Antibody recognition of a bacterial GIY-YIG domain protein

The target is a bacterial protein containing a GIY-YIG domain, and the binder is an antibody Fv. The site is helical, with hydrophobic side chains set among acidic and basic ones. All structures and binding effects described here come from computation, not laboratory measurement.

Target: MAGVIKGVLREELNNSIRMKKAYERELKKLPPGNISIKKIRGHYYSYRVQREGKRVRFFYIGKTSKKAWEKHSEAKEVRAKYKKLLSQVKKQIRFLKGALRGKEAI

Starting Fv: VH: QVQLQQPGAELVKPGASVKLSCKASGYYFQMYTFNWVKQRPGQGLEWIGNIDAFDDKLHYNEKFKNKATLTVDTSSSTAYMQLSSLTSDDSAVYYCANRFVYDIYWGQGTLVTVSA VL: DIVMTQAAPSVPVTPGESVSISCRSSKSLVNSKGHNELYWFLQRPGQSPQLLIYRASRRFSGVPDRFSGSGSGTAFTLRISRVEAEDVGVYYCLQSLQHPYTFGAGTKLELK

Predicted structure:
Amino acid sequence: MAGVIKGVLREELNNSIRMKKAYERELKKLPPGNISIKKIRGHYYSYRVQREGKRVRFFYIGKTSKKAWEKHSEAKEVRAKYKKLLSQVKKQIRFLKGALRGKEAI
Amino acid sequence: QVQLQQPGAELVKPGASVKLSCKASGYYFQMYTFNWVKQRPGQGLEWIGNIDAFDDKLHYNEKFKNKATLTVDTSSSTAYMQLSSLTSDDSAVYYCANRFVYDIYWGQGTLVTVSA
Amino acid sequence: DIVMTQAAPSVPVTPGESVSISCRSSKSLVNSKGHNELYWFLQRPGQSPQLLIYRASRRFSGVPDRFSGSGSGTAFTLRISRVEAEDVGVYYCLQSLQHPYTFGAGTKLELK
């Protein structure tokens, strides 16, 4: 019984690590998350966003298009979804590692 | 790339229930919302409902609320739809389709035939 | 419920010609982020539907560039330039702005 439970936990841990790696790989395919595109009077302007403590600074990059704004908005949605999934799988990995260490200490 | 495996056919008797499966491959199961769609022979497409594999959040078309029950099983990477109290009106092809944001992939469908 | 209307039940076409298929919604399909939640699918005879166009105008991966989508708000068009024999089937629009998701009745593309 104890050996079967430990084997199941280890297999689930390995699967969770593979999920984490898969989500990280997909995040790397996306455009950088530090770009902002603003609409001002029907024109689109691109900025690089940098967080410095409490401050957020915007560095102007240049004019862009509605198409670029759409593509950026889509990438932002995909990034947010993967980040949420990644956070969940990391919590699961911590739980499984803790459970395996508890079983081994006994 | 993304493949959804559905059984080809199910033959069932009136009044019975059937549980249709939609098996996804790979480690991406929990990122999808699984949608179910009915198509009667020679007819159009009708959305039944969906389930989010991340948090199990459900949405049903009111027309199917008392007919269909949607579930997911993360350990087997399989989405399910149970149809209850089957009648001849339930004879159709049932598709599953998984969705990630704006990407949508369809299974090949299960033909359900309700026959006395 | 949002009603999706495809006014033409079928469109005959000669291979090599261009065609347009219309879809109208009873309500604007623009979501809070400015995207039209309108999708186009093709169902070839004996096959499951496949995605062609997402969010009104964006071509899905692997879809030939002779397929294009346009429109915004309540009126949408799928255009197929230089129709090929493999394009035969039923074309559906879908709104996913709000539940329940709803399809148009379909437009069958037929070779003359």

Binder residues are marked HC (heavy chain) or LC (light chain) and numbered sequentially along each chain; unmarked residues are the target's. Each round is compared with the reference, the best design so far, and its substitutions are kept only if it improves on that design.

With HC p.Tyr28Val and HC p.Val101Met, the binder may well bind less avidly in the model. In the reference, HC Tyr28 of CDR-H1 lies against Ala22, Tyr23 and Glu26, hydrogen-bonding to the last, while HC Val101 of CDR-H3 meets Glu77 and Val78. Valine forfeits the hydroxyl and methionine needs more room, but the variant cannot be placed reliably.

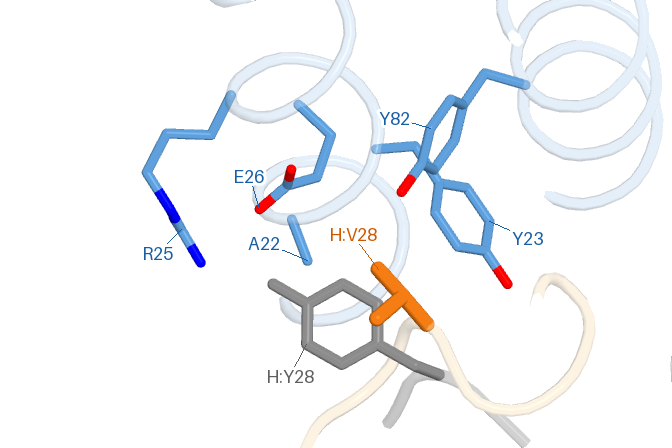
HC p.Tyr28Val near Ala22, Tyr23 and Glu26, with the old side chain gray, the new one orange and target residues blue. Dashes in these pictures mark polar contacts in a single prediction; the discussion ignores those that don't recur across predictions.

On the matter of HC p.Tyr102Glu and LC p.Arg58Asn, predicted binding suffers greatly. HC Tyr102 of CDR-H3 rests on Glu74 and Val78, and LC Arg58 of CDR-L2 forms a salt bridge with Glu74. The new geometry is uncertain, but adding an acid beside Glu74 while removing its partner plausibly causes repulsion.

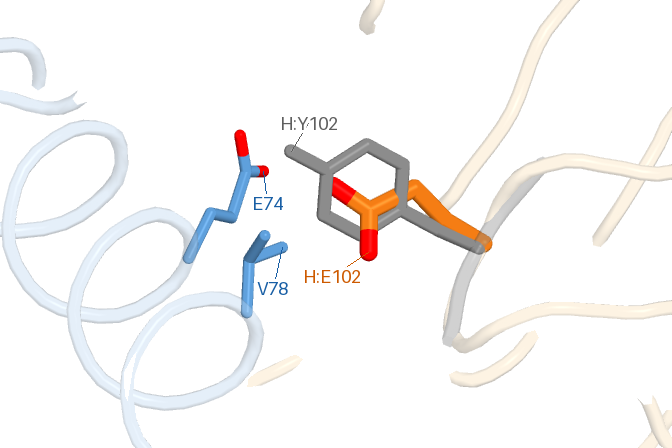
HC p.Tyr102Glu with Glu74 and Val78, overlaid on the reference pose.

Evaluating HC p.Phe100Trp and LC p.Arg58Glu suggests much poorer predicted binding. HC Phe100 of CDR-H3 sits against Val78, Lys81 and Tyr82, where tryptophan may be too bulky, and the LC substitution reverses the charge facing Glu74. No dependable complex emerges to distinguish these explanations.

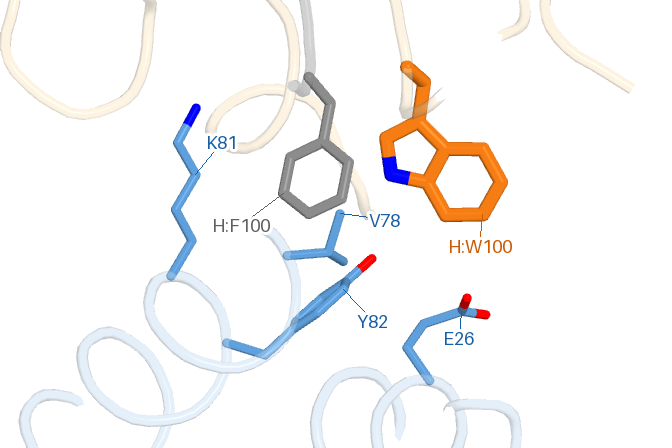
HC p.Phe100Trp with Val78, Lys81 and Tyr82.

With HC p.Tyr27Asp and LC p.Arg58Tyr, the binder is expected to bind far less avidly. HC Tyr27 of CDR-H1 lies along Arg18 and hydrogen-bonds to it. Aspartate offers a complementary charge but little surface, and tyrosine cannot form a salt bridge with Glu74. The new contacts remain unresolved.

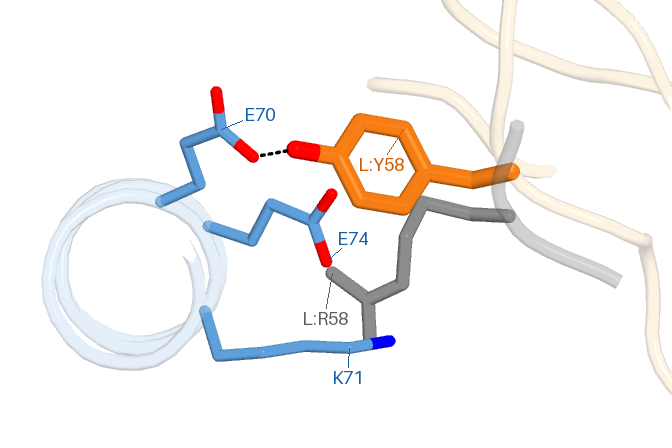
LC p.Arg58Tyr with Glu70, Lys71 and Glu74.

For HC p.Tyr102Asp and LC p.Tyr54Trp, predicted binding falls sharply. Both tyrosines touch Glu74, the LC one from the framework. An acid and a larger ring may repel and crowd that glutamate, though the variant's placement is too doubtful to confirm this.

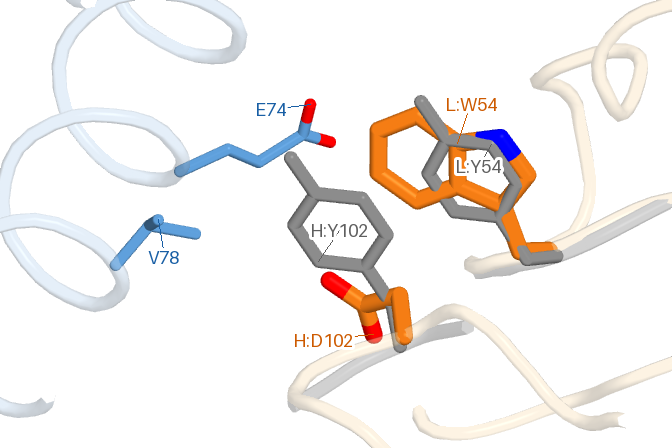
HC p.Tyr102Asp and LC p.Tyr54Trp with Glu74 and Val78, overlaid on the reference pose.

Modelling HC p.Met31Ile and HC p.Asp103Leu suggests better binding. In CDR-H1, HC Met31 touches Tyr82, whereas the branched isoleucine reaches Tyr23 and Leu85. HC position 103 of CDR-H3 makes no lasting contact either way, but shedding its charge could help near an acidic surface. Either substitution may be responsible, and both enter the reference.

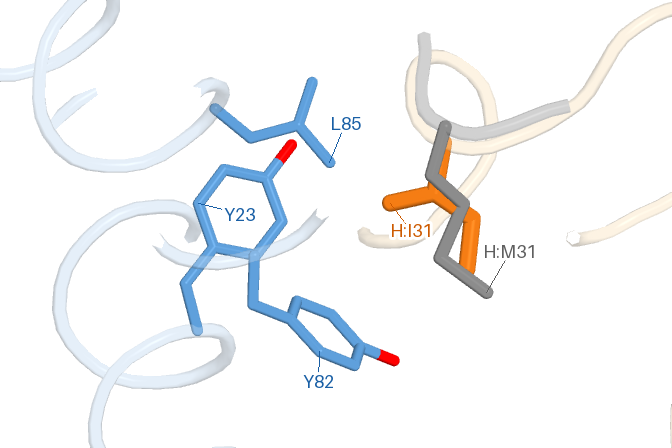
HC p.Met31Ile with Tyr23, Tyr82 and Leu85.

With HC p.Tyr27Ile and LC p.Arg55Leu, the binder may well bind much less avidly in the model. The pair removes the ring against Arg18 and the CDR-L2 salt bridge to Glu77. Aliphatic side chains seem poor partners for these charged residues, although no trustworthy arrangement is found.

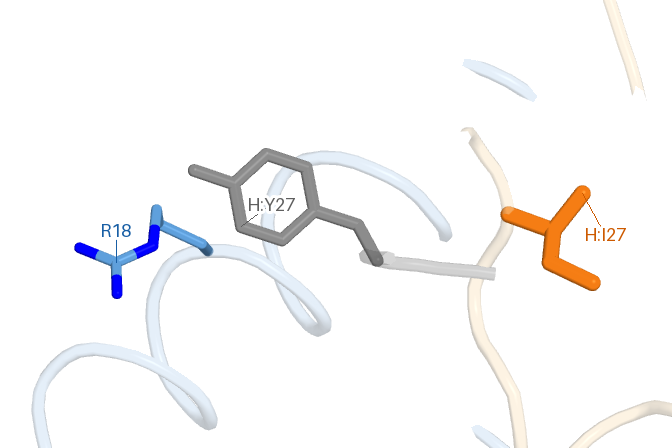
HC p.Tyr27Ile with Arg18, overlaid on the reference pose.

On the matter of LC p.Gly34Phe and LC p.Arg58Trp, computed binding suffers. LC Gly34 of CDR-L1 grazes Trp69, and phenylalanine finds no stable partner. LC Trp58 spreads across Trp69, Glu70, Ser73 and Glu74, but the salt bridge goes, as does the hydrogen bond from LC His35 to Ser73. Added surface apparently fails to repay the polar losses.

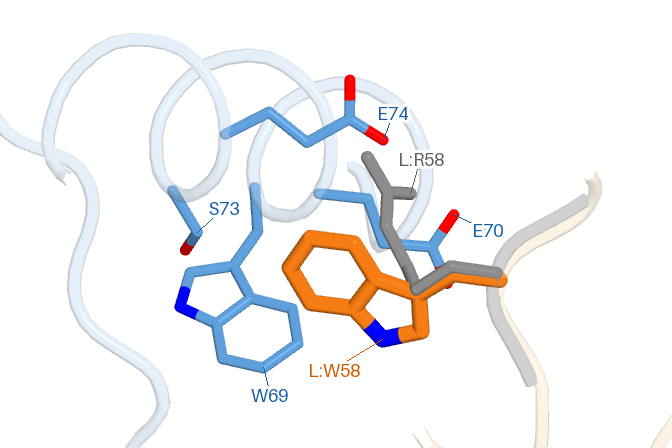
LC p.Arg58Trp with Trp69, Glu70, Ser73 and Glu74, the earlier binder overlaid on the new pose.

Evaluating HC p.Tyr27Asp and HC p.Tyr102Asp suggests far poorer predicted binding. The rings against Arg18 and against Glu74 and Val78 both become short acids, and the complex is poorly defined. Since LC Arg58 is intact, these HC changes together suffice for a large loss.

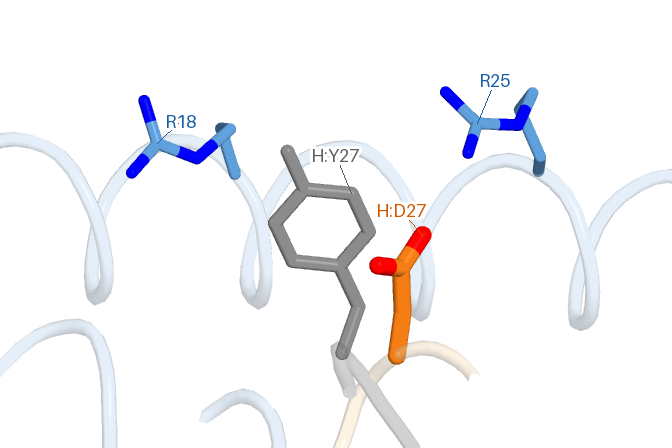
HC p.Tyr27Asp with Arg18 and Arg25, overlaid on the reference pose.

With LC p.Gly34Arg and LC p.Arg58Tyr, the binder is expected to bind less avidly. LC Arg34 reaches Trp69 but brings its positive charge close to Lys39. LC Tyr58 trades the Glu74 salt bridge for a hydrogen bond to Glu70. Both the repulsion and the lost ion pair could contribute.

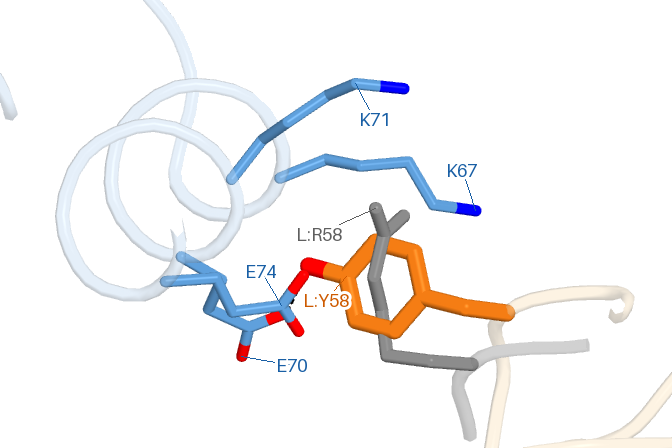
LC p.Arg58Tyr with Glu70, Lys71 and Glu74.

For HC p.Phe54Arg and LC p.Arg58Tyr, predicted binding drops steeply. HC Phe54 of CDR-H2 covers Leu85 and Gln88; its replacement cannot be located with confidence. The same LC substitution accompanies a smaller loss in the previous round, which hints that arginine suits this largely hydrophobic spot poorly.

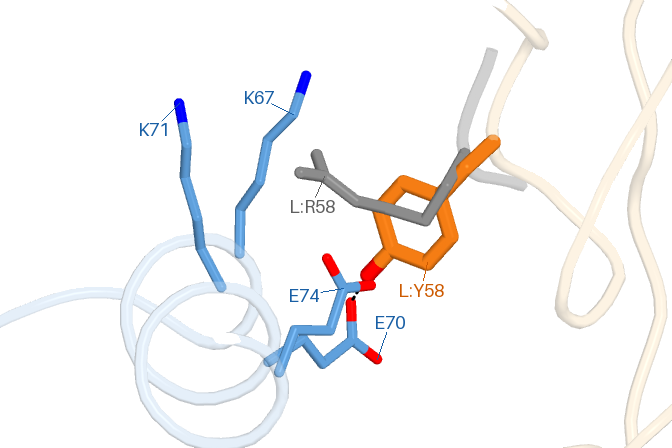
LC p.Arg58Tyr beside Lys67, Glu70, Lys71 and Glu74.

Modelling HC p.Phe100Leu and LC p.His35Phe suggests better binding. HC Leu100 keeps Val78 and Lys81 but releases Tyr82, which HC Tyr28 now touches. In CDR-L1, LC Phe35 gives up histidine's hydrogen bond to Ser73 and lies across Trp69, Glu70 and Ser73. A better nonpolar fit may explain the joint gain, and both are carried forward.

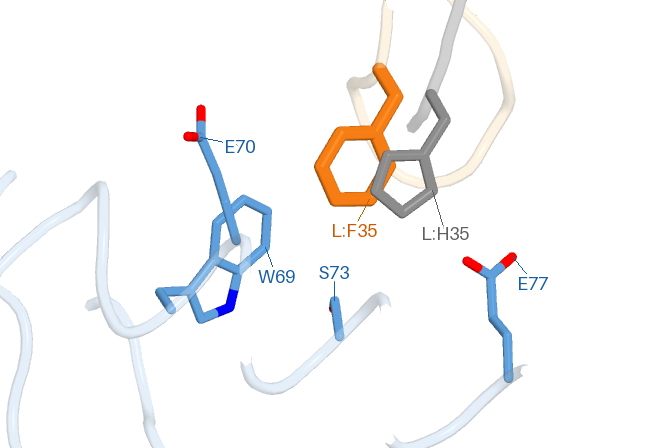
LC p.His35Phe with Trp69, Glu70, Ser73 and Glu77.

With HC p.Tyr28Thr and LC p.Tyr54Thr, the binder may well bind more avidly in the model. HC Thr28 retains only Tyr23, LC Thr54 leaves the interface, and the tyrosines' hydrogen bonds to Glu26 and Glu74 disappear. Meanwhile HC Gln30 gains Leu85, HC Leu100 gains Tyr82 and LC Phe35 gains Glu74. Smaller side chains may let their neighbours settle, though the contacts alone do not explain the gain. This becomes the reference.

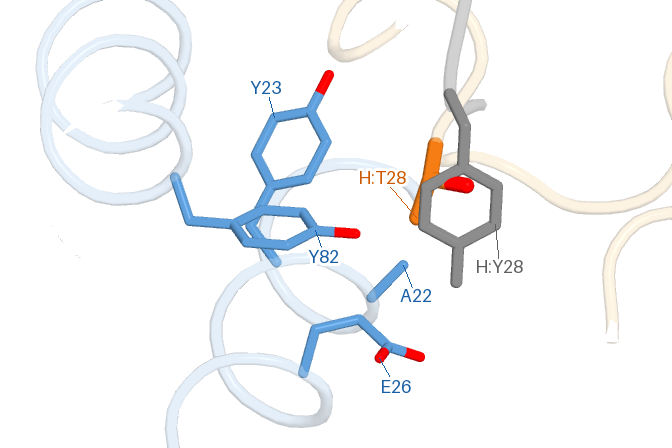
HC p.Tyr28Thr with Ala22, Tyr23, Glu26 and Tyr82.

On the matter of HC p.Thr28Arg and LC p.Arg58Lys, predicted binding suffers. HC Arg28 leaves Tyr23 for a salt bridge with Glu26, and LC Lys58 keeps the bridge to Glu74 but loses arginine's contact with Lys71. Contacts with Met19, Val78 and Leu85 lapse elsewhere, so charge pairing may come at the expense of fit.

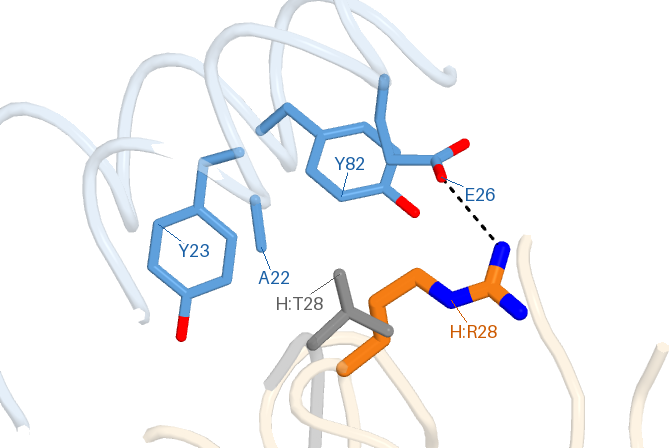
HC p.Thr28Arg with Ala22, Tyr23, Glu26 and Tyr82.

Evaluating HC p.Gln30Arg and HC p.Leu100Ser suggests poorer predicted binding. HC Arg30 of CDR-H1 keeps Leu85 and adds a hydrogen bond to Gln88. Small, polar HC Ser100 abandons Val78 and Tyr82, and HC Val101 loses Lys81. The vacated hydrophobic patch is the likelier cause.

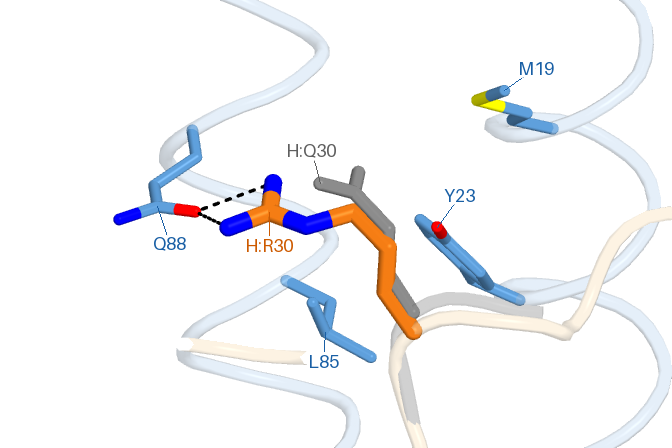
HC p.Gln30Arg with Leu85 and Gln88.

With HC p.Gln30Arg and HC p.Tyr102Gly, the binder is expected to bind about as before. HC Arg30 again reaches Gln88, and HC Gly102 replaces the ring's contact with a backbone hydrogen bond to Glu74. The ring thus seems dispensable, unless opposing effects cancel, and suspicion in the previous round falls further on serine. The reference stands.

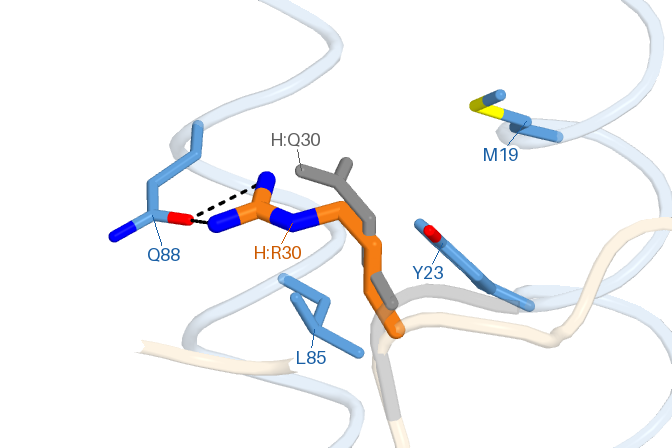
HC p.Gln30Arg beside Met19, Tyr23, Leu85 and Gln88.

For HC p.Leu100Ser and LC p.Arg58His, predicted binding deteriorates greatly. Serine again leaves Val78 and Tyr82, while histidine exchanges Lys71 and the Glu74 salt bridge for a hydrogen bond to Glu70. The loss exceeds that of the other HC Ser100 variant, consistent with an added cost at LC position 58.

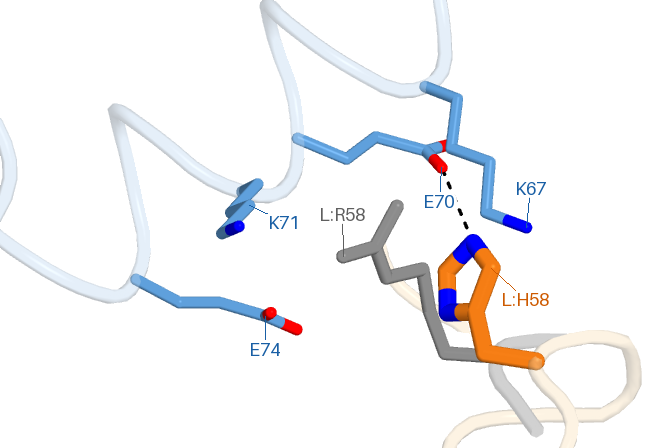
LC p.Arg58His with Glu70, Lys71 and Glu74.

Modelling HC p.Tyr102Gly and LC p.Arg58Asn suggests poorer binding. Glycine again hydrogen-bonds to Glu74, but asparagine only touches Glu70, and LC Arg59 approaches the similarly charged Lys67. Because glycine is tolerated alongside HC Arg30, the missing salt bridge is the more probable cause.

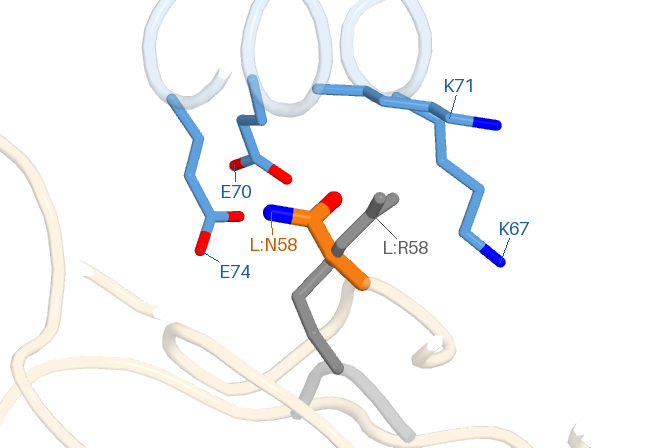
LC p.Arg58Asn with Lys67, Glu70, Lys71 and Glu74.

The best design comes from the thirteenth round and carries HC p.Tyr28Thr, p.Met31Ile, p.Phe100Leu and p.Asp103Leu with LC p.His35Phe and p.Tyr54Thr. It is predicted to bind far better than the starting Fv, with moderate confidence in the interface.

Final Fv: VH: QVQLQQPGAELVKPGASVKLSCKASGYTFQIYTFNWVKQRPGQGLEWIGNIDAFDDKLHYNEKFKNKATLTVDTSSSTAYMQLSSLTSDDSAVYYCANRLVYLIYWGQGTLVTVSA VL: DIVMTQAAPSVPVTPGESVSISCRSSKSLVNSKGFNELYWFLQRPGQSPQLLITRASRRFSGVPDRFSGSGSGTAFTLRISRVEAEDVGVYYCLQSLQHPYTFGAGTKLELK

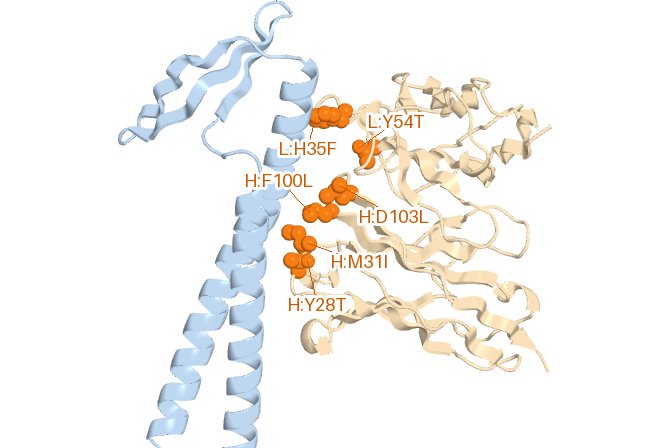
The final complex, with the target pale blue, the binder pale orange and side chains that differ from the start as orange spheres.

Because every round pairs substitutions, preferences at single positions remain inferences. The predictions favor nonpolar cover for Val78, Tyr82 and Leu85, supplied by mid-sized aliphatic side chains at HC positions 31, 100 and 101 and by HC Phe54. They also favor positive charge opposite Glu74 and Glu77, supplied by LC Arg55, LC Arg58 and LC Lys33. Every variant replacing LC Arg58 fares worse, even with lysine. Aromatic rings suit HC position 27, against Arg18 and Met19, and LC position 35, against Glu70, Ser73 and Glu74, while threonine serves at HC position 28 and LC position 54.

The predictions disfavor acids near Glu74, especially at HC position 102, serine or tryptophan at HC position 100, arginine at HC position 54, and large side chains at LC position 34. A new hydrogen bond or salt bridge appears to be worth little if it costs the hydrophobic fit or the existing ion pairs.